# Side-chain swaps in a nanobody against a DUF4440 protein

The target was a DUF4440 domain-containing protein from Mycobacteriales, possibly a single domain of a longer chain. Its site was a largely nonpolar surface formed by helices, strands and loops, including the C-terminal stretch.

Target sequence: MNTELMALLDEKAIVDVTIRYATALDTKDWQRLRECFTPDAVARYGVIADCTGVDAIIEQVSDGMDYLAQTQHILTNHVVLLDGDSATCVCYLQAQHLRDNAKPSWNFILAGQYSDSLVRTGDGWRISERSLELWWTAGDPAVIARD

Starting nanobody (VHH): QVQLVESGGGLVQAGGSLRLSCAASGNISGFYSVGWYRQTPGSQRELVATINGIDNKIAGNTNYVDSVKGRFTISGDNAKNTVYLQMSSLKPEDTAVYYCNLRLFLGFGRRPEDYWGQGTQVTVSS

The predicted pose of the binder on its target:
Amino acid sequence: MNTELMALLDEKAIVDVTIRYATALDTKDWQRLRECFTPDAVARYGVIADCTGVDAIIEQVSDGMDYLAQTQHILTNHVVLLDGDSATCVCYLQAQHLRDNAKPSWNFILAGQYSDSLVRTGDGWRISERSLELWWTAGDPAVIARD
Amino acid sequence: QVQLVESGGGLVQAGGSLRLSCAASGNISGFYSVGWYRQTPGSQRELVATINGIDNKIAGNTNYVDSVKGRFTISGDNAKNTVYLQMSSLKPEDTAVYYCNLRLFLGFGRRPEDYWGQGTQVTVSS
């Protein structure tokens, strides 16, 4: 068994977990989103919320995203560090949010960095801890508010 | 609680310049916009300019009403927790009470909180 090939496959699988997170958010596929995390995962979204357990994560995200017409979460610049059945992954985030698809100029961009701890499970790699560090925003934050 | 203190208003001749300051105090956590609004008697407050921020960083997107584009500049000084409105090429129609606003966004899907200053008078003589 080629150890270098196994490490490349693990790195791809870990990057793929983060991409599935992004596409699950953008398609509002909350079951697929749940499958990105371990059941006891902790997510620290900084000034937005802190969540303990996958149920809390899904509730926070779905409540925050369900009313938006469109989102697009772009993840880049992944750095993966493997350590057996554990890993870390750091990547950049830029996320576009639209309230109304007919008004794309009325938008809000959230930008920053995800820092993830991941573990190998029987169902593949899953995020066990996630932190979001926010760097800047653009557009109108009223897009993500609700009266 | 967030408190806002405006300064820098006054009387100026047409074509002149003024710089308004809005100093923020208190703990700010979250996404926010800081902006200047102006109001003449009998009218609603009109947005003039805004700048976005996160926590103690005022460095986001800016927005201006068309009537002030190219003449007014909004900026932030993170060390002083202060937002400035540099007004140049002032016209008599810029005469108004100028109010600083901070709109704090408490999270996705939450109602924002608005904080207002007391206002500062700007009078542009012809």

All structures were predicted, and all outcomes came from scoring those models rather than from measurement. Residues are numbered sequentially along each chain, not by an antibody scheme. Each variant was made from and compared with the best design so far, called the reference.

## N52W and R111D

Binder N52, in CDR2, hydrogen-bonded to the backbone of target G139 and rested against target P141. Binder R111, in CDR3, paired backbones with target R146. The variant was far inferior by the score, and its complex could not be modelled reliably. Tryptophan may have been too bulky, or the new aspartate repelled by target D147.

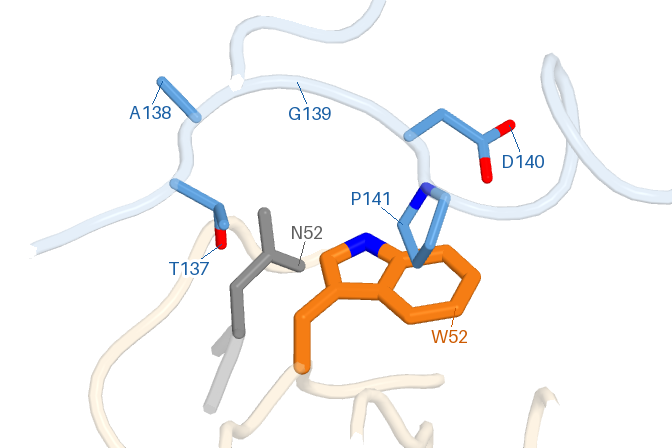
N52W near target G139 and P141, with the old side chain gray, the new one orange and target residues blue. Each close-up shows one of several predicted models, with close polar atoms joined by dashes; some don't hold up in repeat predictions, and the text doesn't count them.

## F31T and F105L

In CDR1, binder F31 lay among target V47, I48, F108, L110, L134, T137 and I144. In CDR3, binder F105 covered target P141, A142 and A145. By the score, this pair was far inferior. No dependable binding geometry emerged, plausibly because the smaller side chains left nonpolar surface uncovered.

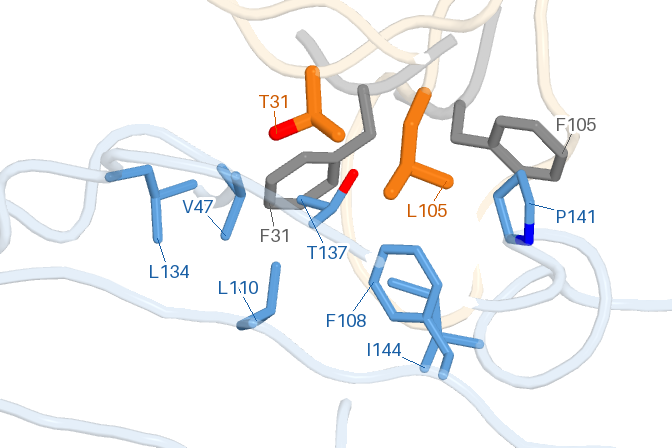
F31T and F105L with target V47, F108, L134, P141 and I144.

## N52I and F105P

Binder N52 and F105 both touched target P141, with N52 also bonded to target G139. The result was far inferior to the reference, and the nanobody's placement was uncertain. Isoleucine cannot form a side-chain hydrogen bond, and proline may have bent CDR3.

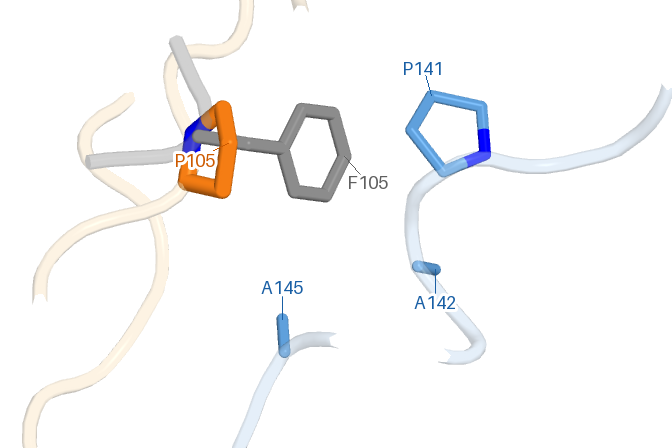
F105P, overlaid on the reference pose, beside target P141, A142 and A145.

## F31T, N52S, L106I and G107P

Binder F31 filled its nonpolar patch and N52 bonded to target G139, while CDR3 residues L106 and G107 only grazed target I48 and I144, respectively. Together the swaps proved far inferior. The prediction gave no trustworthy contacts. Loss of the F31 ring was one plausible cause among several.

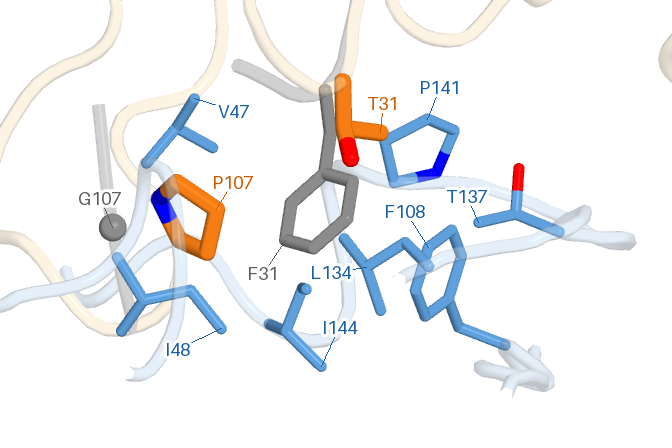
F31T and G107P with target V47, I48, F108 and I144.

## N52T, D55Y, G107D and F108L

Binder F108, in CDR3, nestled among target I48, G64, M65, H97, L110 and I144. Binder N52 bonded to target G139, while D55 (CDR2) and G107 brushed target V47 and I144. The score marked this variant as far inferior, and its docking was unresolved. A smaller side chain at 108 and a charge beside nonpolar surface may both have hurt.

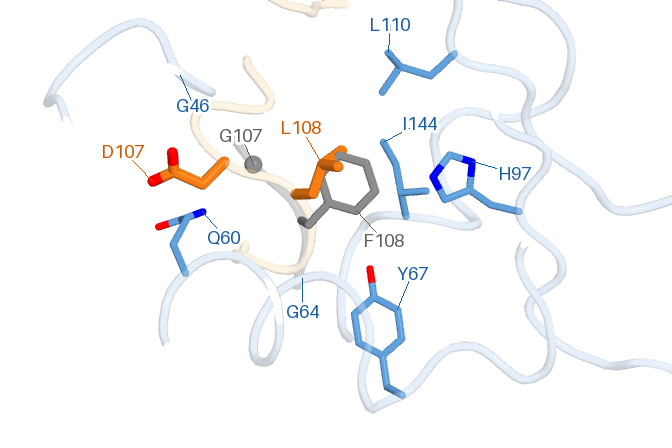
F108L and G107D near target G64, H97, L110 and I144.

## F105V and F108T

These swaps removed the CDR3 rings that lay on target P141, A142 and A145 and beside target M65 and H97. The variant was inferior by the score. Binder V105 no longer reached target A142, and T108 kept only target I144. Binder N52 and framework N61 gained hydrogen bonds to target T137, while binder R111 lost its bond to target R146. The small branched side chains probably buried too little surface.

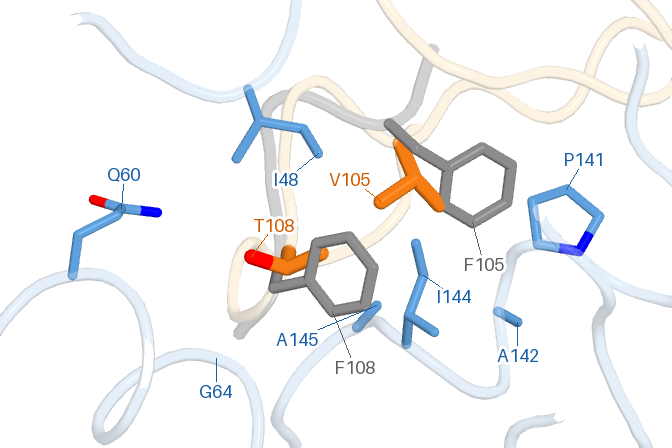
F108T and F105V with target I48, G64, P141, I144 and A145.

## L106W and G107Y

Binder L106 and G107, in light contact with target I48 and I144, both became aromatic. This scored as inferior to the reference. Binder W106 lay against target V47 and I48, and Y107 hydrogen-bonded to target H97 while touching L110 and I144. However, binder F108 left target H97 and met target Y45, Q60 and V61, and binder F31 lost target V47. The added rings seemed to compete with existing ones for space.

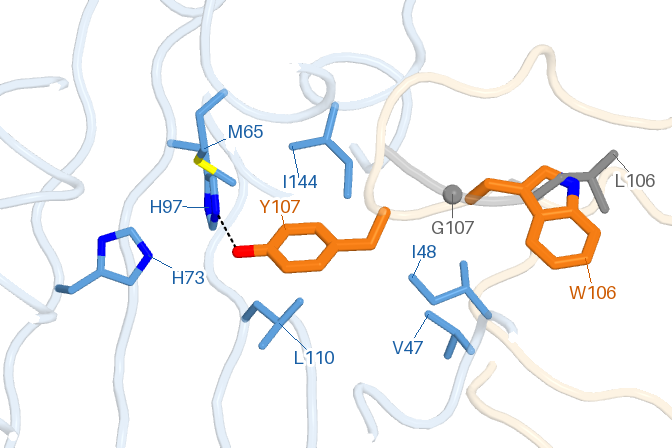
G107Y and L106W among target V47, I48, H97, L110 and I144.

## I54F and F105Y

Binder I54, in CDR2, sat on target strand residues L134, W136 and T137, and binder F105 on target P141, A142 and A145. The pair was superior by the score and became the reference. Binder F54 touched target L134 and T137, Y105 kept its predecessor's partners, and P112 eased off target A145. The contacts did not explain the gain, though a flat ring may suit the strand, and tyrosine preserves aromatic packing while adding a polar tip.

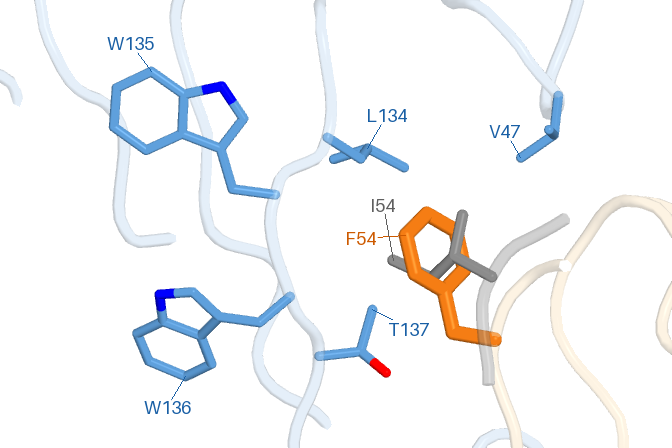
I54F beside target L134, W136 and T137.

## S33I and D55G

Binder S33, in CDR1, had no lasting contact, and D55 only skimmed target V47. This variant was superior, and both swaps were carried forward. Binder I33 now leaned on target P141, S29 and G30 hydrogen-bonded to the backbone of target V47, and F54 also reached that valine. Isoleucine probably suited the nonpolar proline ring, while glycine may have let the loops settle closer.

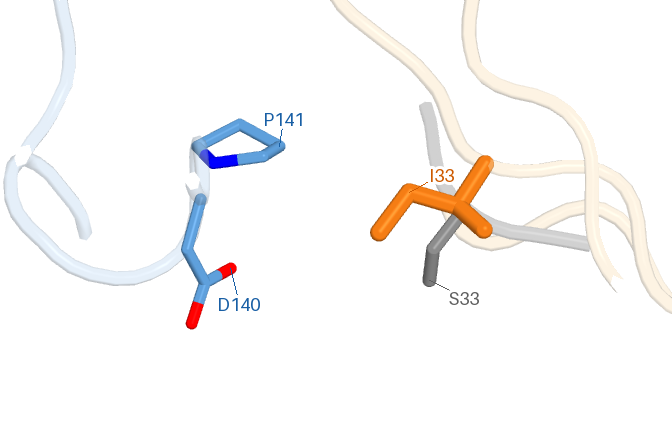
S33I next to target D140 and P141.

## N52R and G109F

Binder N52 bonded to target G139, and the backbone of G109, in CDR3, to target I144 and R146. The outcome was inferior by the score. Binder R52 kept the G139 bond. Binder F109 kept the I144 bond, added a backbone bond to target Y67, and lay against Y67 and R146. Binder F108 lost target L68, however, and binder R111 left target D147 and sat near target R146. Repulsion between those arginines may have outweighed the added packing.

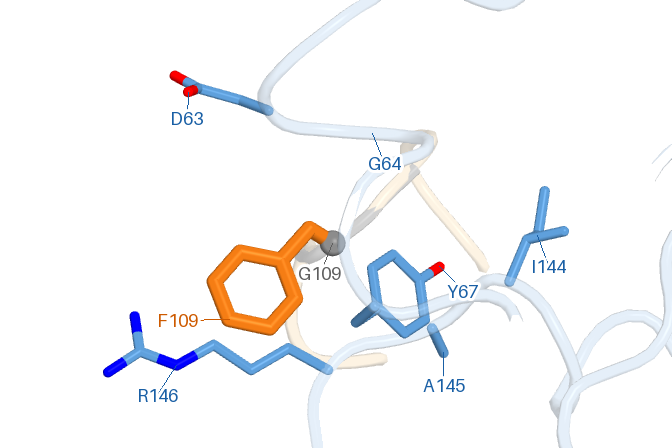
G109F with target Y67, I144 and R146.

## L106F and P112L

Both CDR3 positions were peripheral, with L106 grazing target I48 and P112 grazing target A145 and R146. The variant came out far inferior. Binder F106 merely brushed target V47, and L112 found no stable partner. Binder G109 gained a bond to target Y67, but S29, G30 and F54 lost their contacts with target V47. The new ring may have disturbed that edge, or the proline may have braced CDR3.

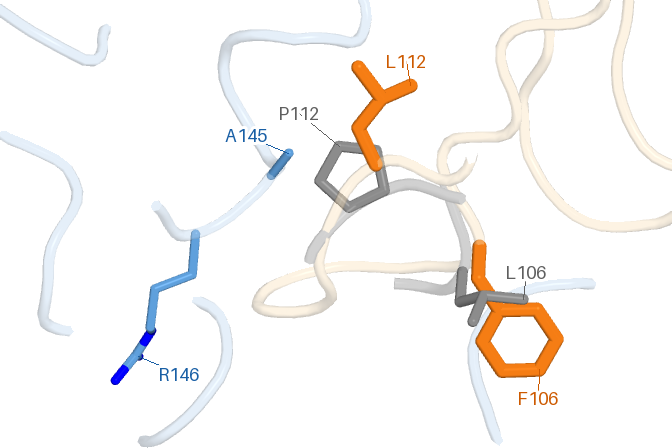
P112L and L106F, shown with target A145 and R146.

## F31H and R111G

Binder F31 occupied the patch around target L110 and L134, and binder R111 rested on target D147. By the score the swaps were far inferior, with no credible complex predicted. A polar imidazole probably suited that patch poorly, and glycine may have loosened CDR3.

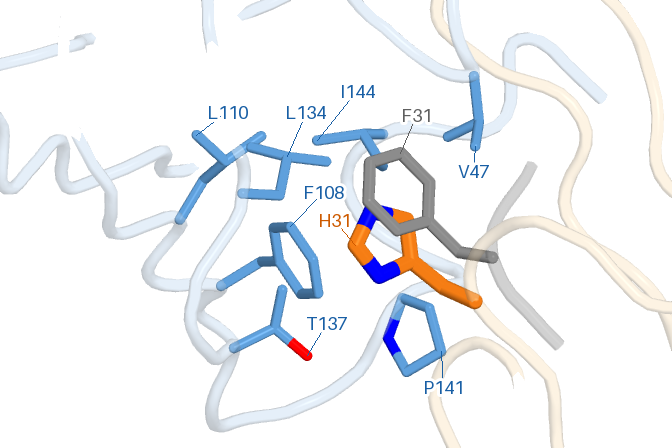
F31H among target V47, F108, L110, L134 and I144.

## F31L and F54Y

Binder F31 spanned the same patch, while F54 touched target V47 and the strand from L134 to T137. This pair was far inferior to the reference. Binder L31 retained only target V47 and F108. Binder Y54 hydrogen-bonded to the backbone of target W135 but lost V47 and T137, and binder S29 lost its bond to V47. The shrunken footprint suggested that position 31 needed size and shape as well as hydrophobicity.

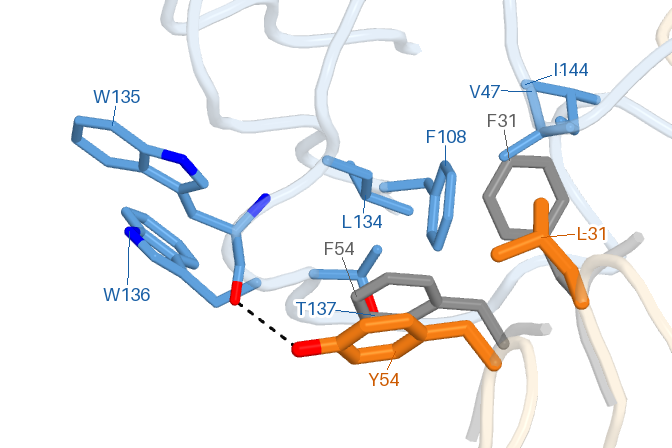
F31L and F54Y with target V47, F108, L134, W135 and W136.

## Y105D and R110M

Binder Y105 covered target P141, A142 and A145, and R110, in CDR3, paired backbones with target R146. The score was far inferior, and the modelled arrangement was unreliable. Replacing a ring with a carboxylate over nonpolar residues was a likely cost, though R110M was not tested alone.

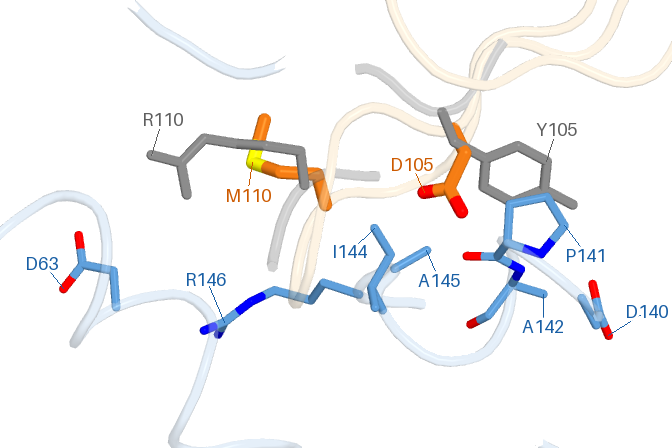
Y105D and R110M, overlaid on the reference pose, near target P141, A142, A145 and R146.

## S29D, N56G, L106P and E113Y

Binder S29, in CDR1, bonded to the backbone of target V47, and L106 grazed target I48. Binder N56 (CDR2) and E113 (CDR3) had no regular partners. The set was superior by the score and became the reference. Binder D29 and P106 touched the target only lightly around V47, while G56 and Y113 stayed unengaged. Binder F54, G109 and R111 lost contacts with target V47, R146 and D147, respectively. Contacts therefore did not account for the gain, which may have reflected loop shape.

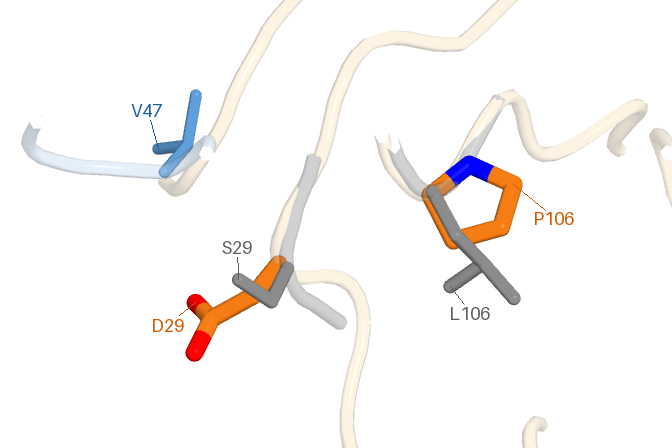
L106P and S29D near target V47.

## F54I and Y105F

These swaps restored the starting residues where binder F54 lay along target L134 to T137 and Y105 covered target P141, A142 and A145. The reversal was far inferior. Binder I54 traded target W135 for V47, and F105 kept the same partners. Such small changes did not explain the drop, but it agreed with the earlier preference for F54 and Y105 as a pair.

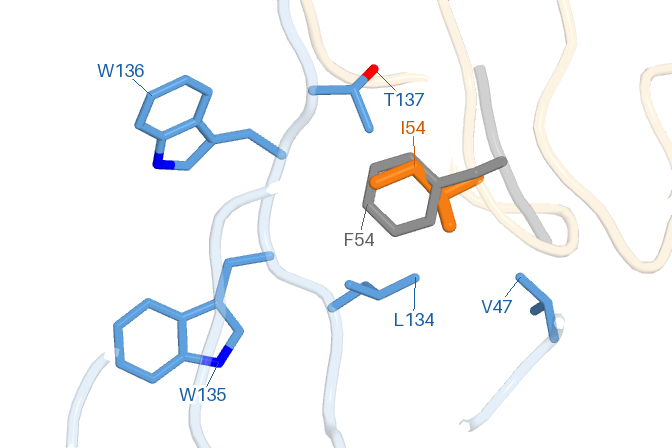
F54I against target V47 and L134 to T137.

## N52Q and Y105N

Binder N52 bonded to the backbone of target G139, and Y105 lay across target P141, A142 and A145. The variant ranked as inferior. Binder Q52 preserved the bond and N61 gained one to target T137, but N105 reached only target P141. Lost ring packing was the likelier cause.

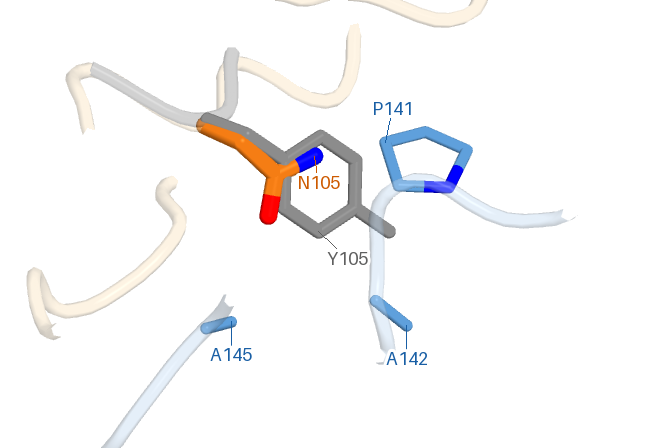
Y105N beside target P141, A142 and A145.

## Y105L, G107N, F108M and R111I

In CDR3, Y105 covered the surface around target P141, G107 skimmed target I144, F108 sat by target M65 and H97, and R111 paired backbones with target R146. The combination was far inferior by the score and yielded no convincing placement. Leucine and methionine may have been poor substitutes for flat rings, though no swap was isolated.

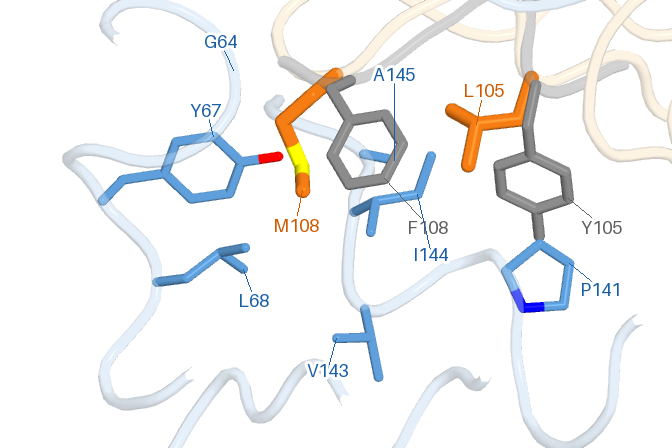
F108M and Y105L, overlaid on the reference pose, with target G64, Y67, P141 and I144.

## The final design

The best design came from the S29D, N56G, L106P and E113Y variant, which also carried I54F, F105Y, S33I and D55G. It was far superior to the start by the score, and its interface was predicted with confidence.

Final sequence: QVQLVESGGGLVQAGGSLRLSCAASGNIDGFYIVGWYRQTPGSQRELVATINGFGGKIAGNTNYVDSVKGRFTISGDNAKNTVYLQMSSLKPEDTAVYYCNLRLYPGFGRRPYDYWGQGTQVTVSS

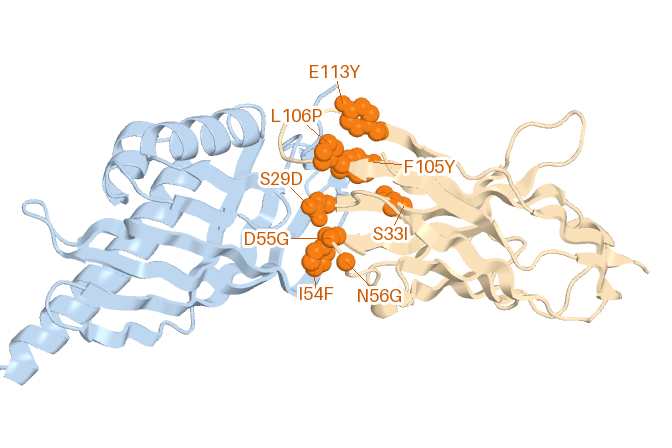
The final complex, with the target pale blue, the binder pale orange and side chains that differ from the start as orange spheres.

## What the target wants from a binder

The predictions favored aromatic rings on the target's nonpolar patches. Binder F31 filled the patch around target V47, L110 and L134, and binder F108 the one around target M65, H97 and I144. Binder F54, on the target's L134 to T137 strand, and Y105, over target P141, A142 and A145, were favored as a pair. Nonpolar binder I33 added cover on target P141, though it arrived together with D55G.

Polar contacts in the final model mostly used the target's backbone. Binder N52 bonded to target G139, binder K57 to target W135, and the main chain of binder G109 to R111 to target I144 and R146. Every variant that replaced N52 was inferior, although each carried other swaps.

The predictions disfavored variants with smaller or nonaromatic side chains at binder positions 31, 105 and 108, extra rings at 106, 107 or 109, or a positive charge drawn close to target R146. They favored keeping the main rings seated over adding contacts that displaced them.